# Mutational analysis of a minibinder against the Aestuariivirga nucleoside diphosphate kinase regulator

Target sequence: MNNGNARPPIVISDVDKSELSKIARSAASKLPDVAEELMIELERAEVCESGRVPLGVVRMYSVVRFTTDRGSEHSVMLVYPEDADIIRDRLSILSPMGTALIGLSEGQVMHWTDRNSQSRWLKVIEVDNQPRD

Starting binder sequence: SEEEKERFIRRLARKVVNYPNVMMATDDFTEEDADELYDYLYEAKESGDASELEEFIREKFFDSPEEAEAYKKVFIDQVVDFLFYGDPADLENQ

Here is the predicted structure of the unmutated complex.
């Protein structure tokens, strides 16, 4: 996403950065725009050990509730591409929205300009992080 | 019942329209699009033939045919499979 506002700082675990960098590189030939955007987010992120990522930060498998400038409210689980599921609201990291959400914290606002040249934003309302091993 | 079927198809139409808006971070698809999709879903369910539904989804919801073909197939297959074989209860938590 291209936007006219500074991007908010994001936090990504060392594990997620390693895994997502591999995914972005392997997607570059078929999905160059989203792969490039994901790499940009990964490179600018503050990297944190996996056990030290704050609870309100969007990670892989987080359930994220957010609202937009149009008043809509959405709830999605952020997943790897093979686990995308329209019915269960499982959203691939390899999408414009998935790439925008990773690493954001509750209360942060992310801005972009949509393909109709309109200024847009989302605000992260709640992040529910499910237990991992 | 016919009423339960219509409610199921209406809910599915709205979910299918909403998902690409979320995924692509747009508001391009509207309730009018959901109304149109409802008709295609209904006809596919009645006839058992999803060919026209699949073509409609491909043309309506995807702009980049070459780069997006894998996404088109997965998206379409999930919608069609759920229309014919899905559990309506999976939509009630919306």

Every structure and effect described here was predicted by computation, and none was measured in the laboratory.

## The acidic loop and helix 1

The first step, D27R, replaced a binder loop aspartate that formed salt bridges with target R70 and R120. The mutation was predicted to destabilize the complex greatly. R27 only grazed target R70, and neighbouring binder D28 exchanged its bonds to target R115 and N116 for a bridge to R70. This arginine-rich patch probably repelled the positive charge.

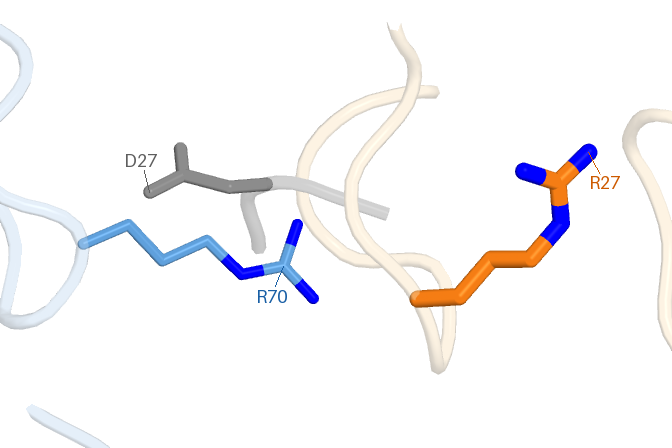
D27R beside target R70, with the old binder laid onto the new pose (old side chain gray, new one orange, target residues blue). Dashes in these pictures mark polar contacts in a single prediction; a bond that most other predictions lack is treated as absent in the text.

Y19T removed a helix 1 tyrosine that lay against target I86 and hydrogen-bonded to the R90 backbone. It came out behind the parent sequence in the prediction. Threonine still touched I86, but the bond disappeared and the binder shifted, presumably because the shorter side chain could not place its hydroxyl far enough out.

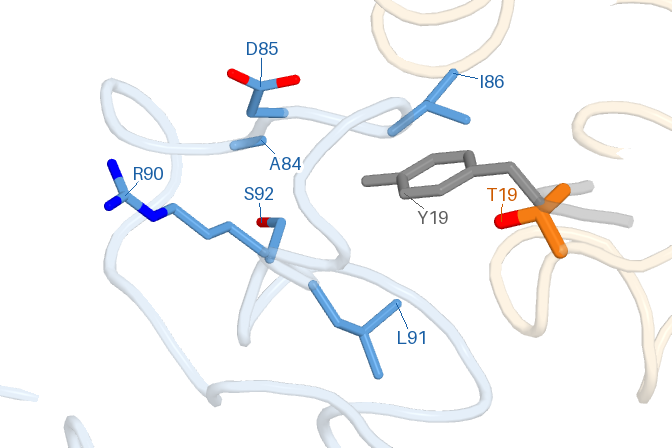
Y19T with target I86, R90 and their neighbours.

D27Q put a neutral amide in place of the carboxylate paired with target R70 and R120. This was expected to reduce affinity. Glutamine rested against R70 without the salt bridges, suggesting that contact could not substitute for charge.

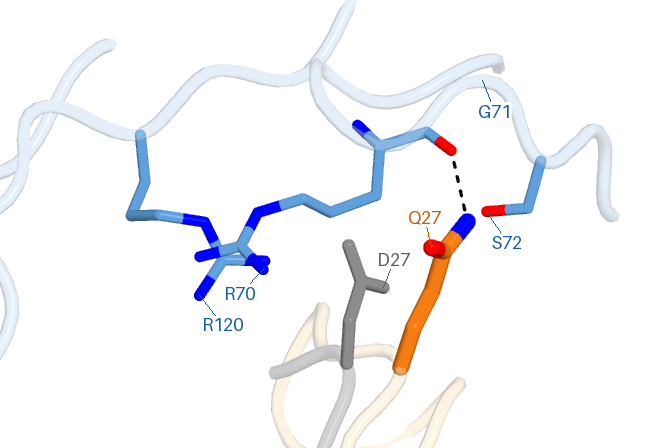
D27Q with target R70, G71, S72 and R120.

D27N neutralized the same arginine-bound aspartate while preserving its size. The variant fell far behind in the prediction. N27 merely brushed target R70 and S72, and binder D28 lost its hydrogen bond to target N116, as it had with D27R and D27Q. Since the shape hardly changed, the missing charge was the likely cause.

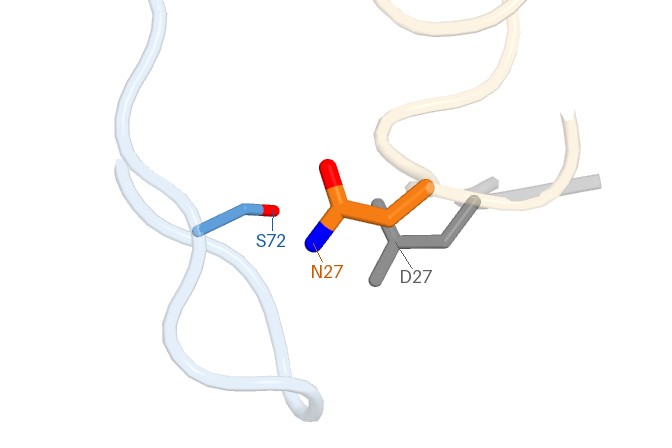
D27N near target S72, with the old binder laid onto the new pose.

## The binder loops and the target's I86–I87 patch

A25K+F75L altered two binder loop residues: A25 touched target W112 and hydrogen-bonded to it through the backbone, while F75 lay against target I86. The pair was predicted to destabilize the complex severely. The binder could not be placed reliably, leaving its contacts unknown. Crowding by lysine or poorer coverage of I86 by leucine may have contributed.

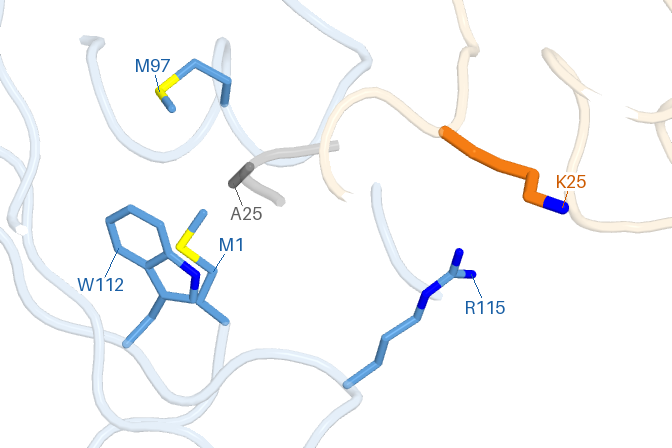
A25K laid onto the earlier design's pose, with target M1, M97, W112 and R115.

D27P+F82H changed the salt-bridging aspartate together with a helix 5 phenylalanine that contacted target I87. Affinity was expected to fall. Proline only skimmed target R115 and N116, while histidine kept the I87 contact and hydrogen-bonded to target D85. The binder shifted, and its M23 lost a backbone hydrogen bond to target M97. The result fitted a need for charge at position 27, although the histidine's share was unresolved.

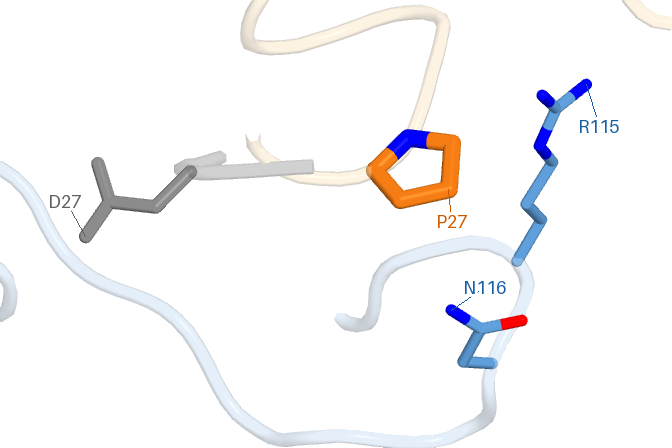
D27P near target R115 and N116, with the old binder laid onto the new pose.

K15A+F82N replaced binder K15, which touched target I86 and I87, bonded to the I87 backbone and paired with D89, along with the ring beside I87. It came out far behind in the prediction, with no dependable binding arrangement. Removing a salt bridge and hydrophobic cover from the same target loop was a plausible cause. The starting design remained the parent sequence.

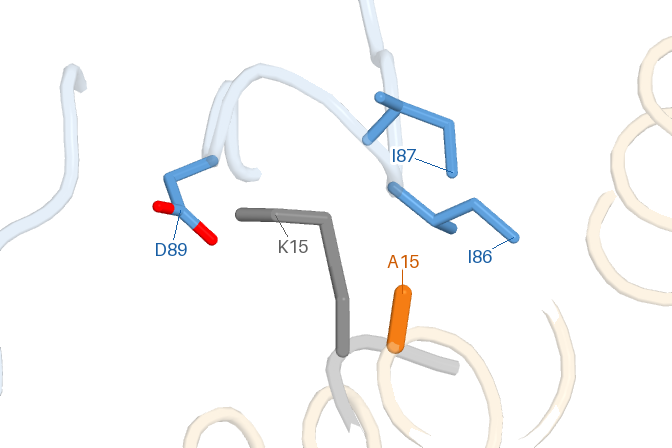
K15A with target I86, I87 and D89.

A25G+E31D removed the binder methyl group beside target W112 and shortened a helix 2 glutamate that had no persistent target contact. The pair was expected to enhance affinity and became the parent sequence. G25 lightly touched target M97, W112, D114 and R120, binder D31 had no steady partner, and binder D63 settled against target R115. Glycine may have relaxed the loop, but neither mutation was tested alone.

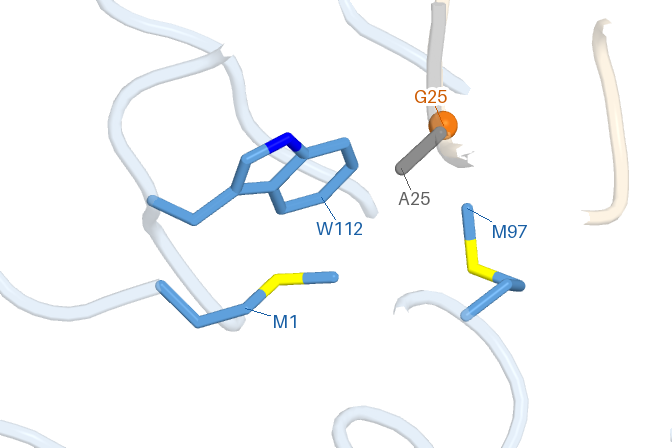
A25G with target M1, M97 and W112.

## The periphery and helices 4 to 6

R11L changed a helix 1 arginine with no lasting target contact. Predicted affinity was essentially unchanged, and the mutation was not kept. Leucine likewise found no partner, as would be expected for a position outside the interface.

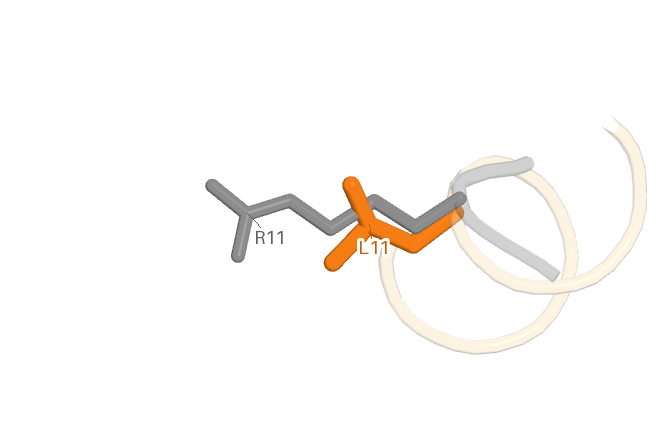
R11L, with no target residue close enough to be drawn.

In A70G+Q78F, the helix 4 alanine had touched target K30 and L31, while the helix 5 glutamine had contacted target I86 and hydrogen-bonded to the A84 and I86 backbone. The step was predicted to destabilize the complex strongly. F78 lay against target D85, I86 and I87 without those bonds, G70 had no steady contact, and binder Y71 lost its bond to the target L94 backbone. The added hydrophobic surface apparently could not offset these combined losses.

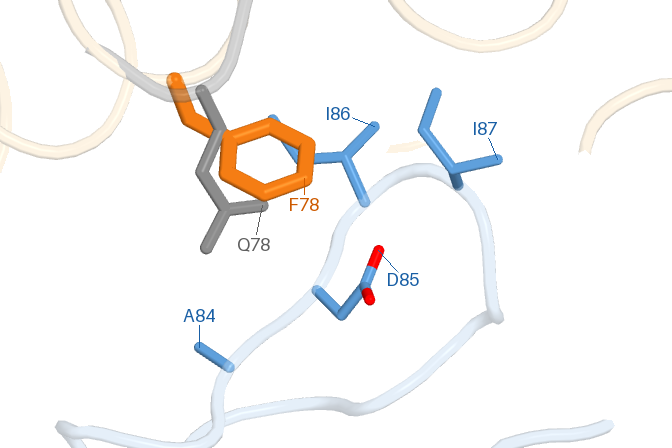
Q78F with target A84, D85, I86 and I87.

F75Y+V79I enlarged two binder residues around target I86, which F75 contacted and V79 scarcely reached. This variant came out behind in the prediction. Both new side chains met I86, but binder Q78 no longer rested on it, and binder A70 lost target K30. The extra bulk may have displaced neighbours in an already filled site.

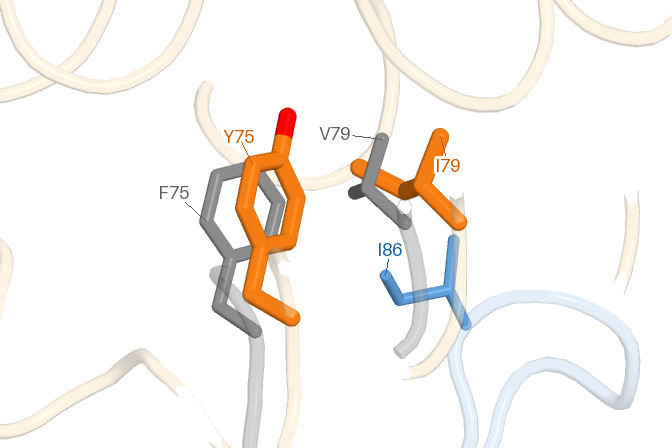
F75Y+V79I around target I86.

D90E lengthened the helix 6 acid that paired with target R88. It was about level with the parent sequence in the prediction and was not retained. Glutamate preserved the salt bridge, suggesting that either length was tolerated.

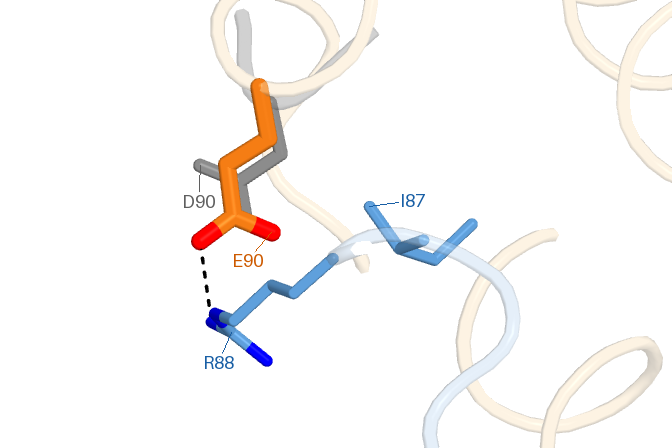
D90E with target I87 and R88.

## Aromatic residues around the target's 84–88 loop

Y19F+D28H removed the binder hydroxyl bonded to the target R90 backbone and the loop aspartate bonded to target N116. Together they were expected to reduce affinity. F19 contacted target I86, D89 and L91 but could not make the hydrogen bond, and H28 had no stable partner. As with Y19T, the result suggested a role for the tyrosine hydroxyl, although D28H could also have been responsible.

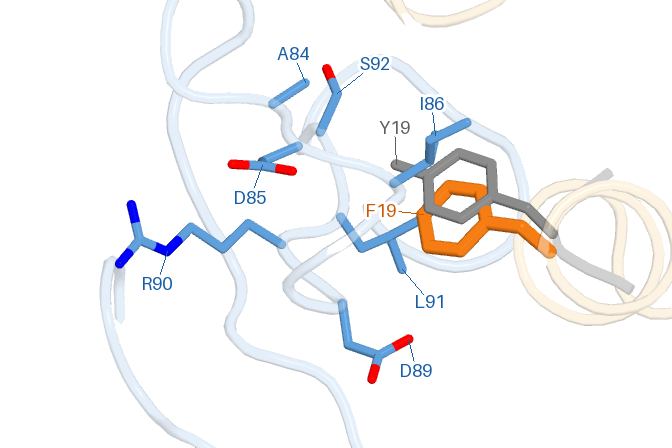
Y19F among target residues including I86, D89, R90 and L91.

F82L exchanged the binder ring on target I87 for a smaller aliphatic group. It was predicted to stabilize the complex and was carried forward. Leucine maintained the I87 contact, and binder Y19 gained contact with target D85, although binder D90 lost its bridge to target R88. Hydrophobic contact at position 82 therefore seemed sufficient without aromaticity.

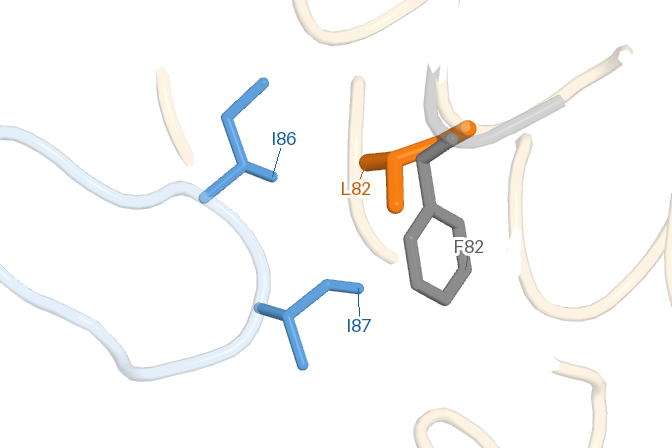
F82L with target I86 and I87.

P20F+L82F replaced a helix 1 proline that had no regular target contact and reverted the leucine on target I87. The combination came out ahead in the prediction and became the parent sequence. F20 only grazed target R115, F82 again met I87, binder Y19 added contacts with target D89 and R90, and the bridge from binder D90 returned. Because this design differed from the earlier A25G+E31D parent only by P20F, the gain over that design traced to position 20. Removing proline may have improved the helix beside Y19.

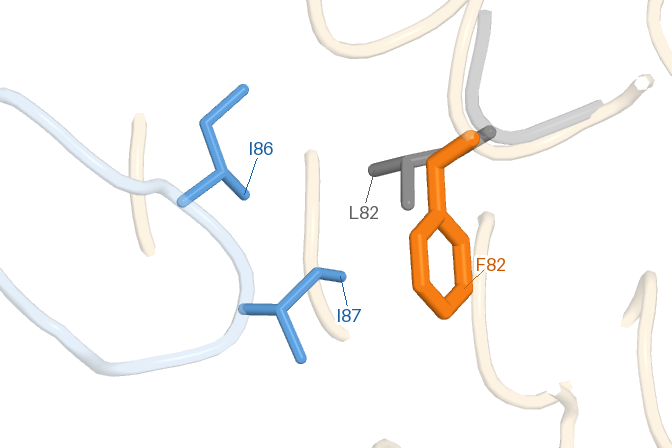
L82F with target I86 and I87.

## Loop contacts near target R115, P81 and W112

T26D+V74I changed binder loop residues that touched target R115 (T26) and target P81 and A84 (V74). The prediction showed little difference, so the parent sequence stood. D26 gained a salt bridge to R115, contact with target D114 and a backbone hydrogen bond to target R120. However, I74 lost P81, binder D27 lost its bridge to target R70, and binder F61 lost its backbone bond to R115. The gains and losses probably cancelled.

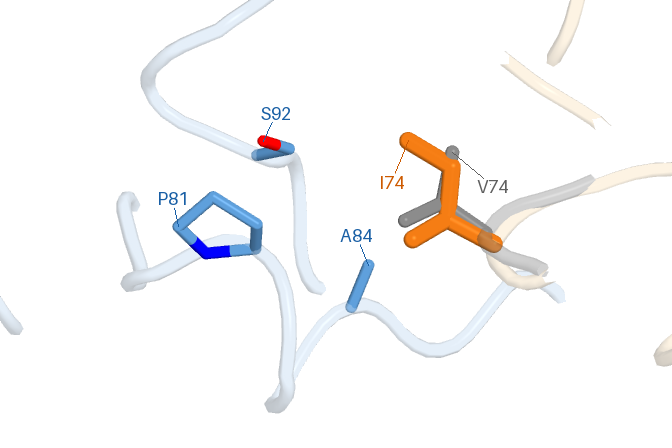
V74I with target P81, A84 and S92.

G25A+E55K restored a methyl group to the binder glycine whose backbone bonded to target W112, and reversed a helix 3 charge that lacked a steady target partner. Expected affinity was about the same, and neither mutation was kept. Alanine preserved the bond and touched target P96, M97 and W112, while K55 made no lasting contact. Glycine thus seemed dispensable in this background, leaving the earlier gain from A25G+E31D without a clear explanation.

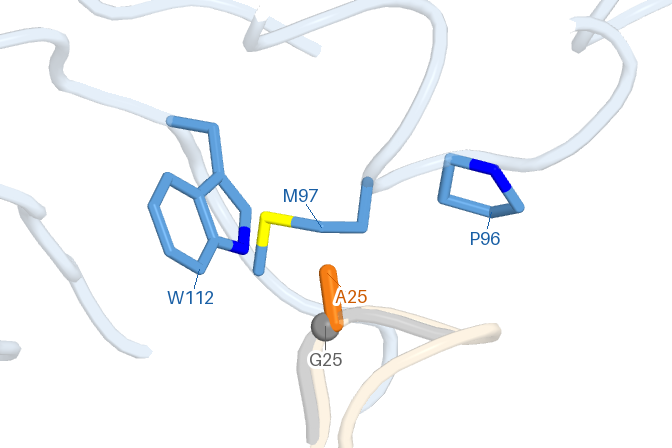
G25A with target P96, M97 and W112.

## The interface as a whole

The best design carried P20F+A25G+E31D and came out far ahead of the start in the prediction, with a confidently modelled interface.

Final binder sequence: SEEEKERFIRRLARKVVNYFNVMMGTDDFTDEDADELYDYLYEAKESGDASELEEFIREKFFDSPEEAEAYKKVFIDQVVDFLFYGDPADLENQ

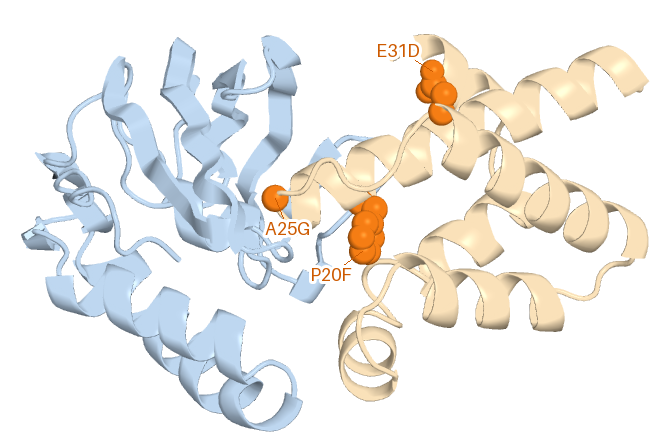
The final complex, with the target pale blue, the binder pale orange and side chains that differ from the start as orange spheres.

The predictions favored a binder that met the target's arginines with acids, above all D27 against target R70 and R120, accompanied by binder D28 and D63 at target R115. Around target I86 and I87, they favored hydrophobic cover from binder F75 and either phenylalanine or leucine at 82. Binder Y19 and Q78 supplied hydrogen bonds to the nearby target backbone, and binder K15 paired with target D89. Binder M23 against target L91 and M97, and binder A70 and Y71 against target L31, extended the interface, though none was varied alone.

Elsewhere on the binder, the predictions favored a small residue at 25 and phenylalanine over proline at 20. They argued against neutralizing or reversing the charge at 27 and against shortening Y19. Less certainly, because the mutations came in pairs, they also disfavored removing K15, placing a long cation at 25, trading the amide of Q78 for a ring, or adding bulk around target I86.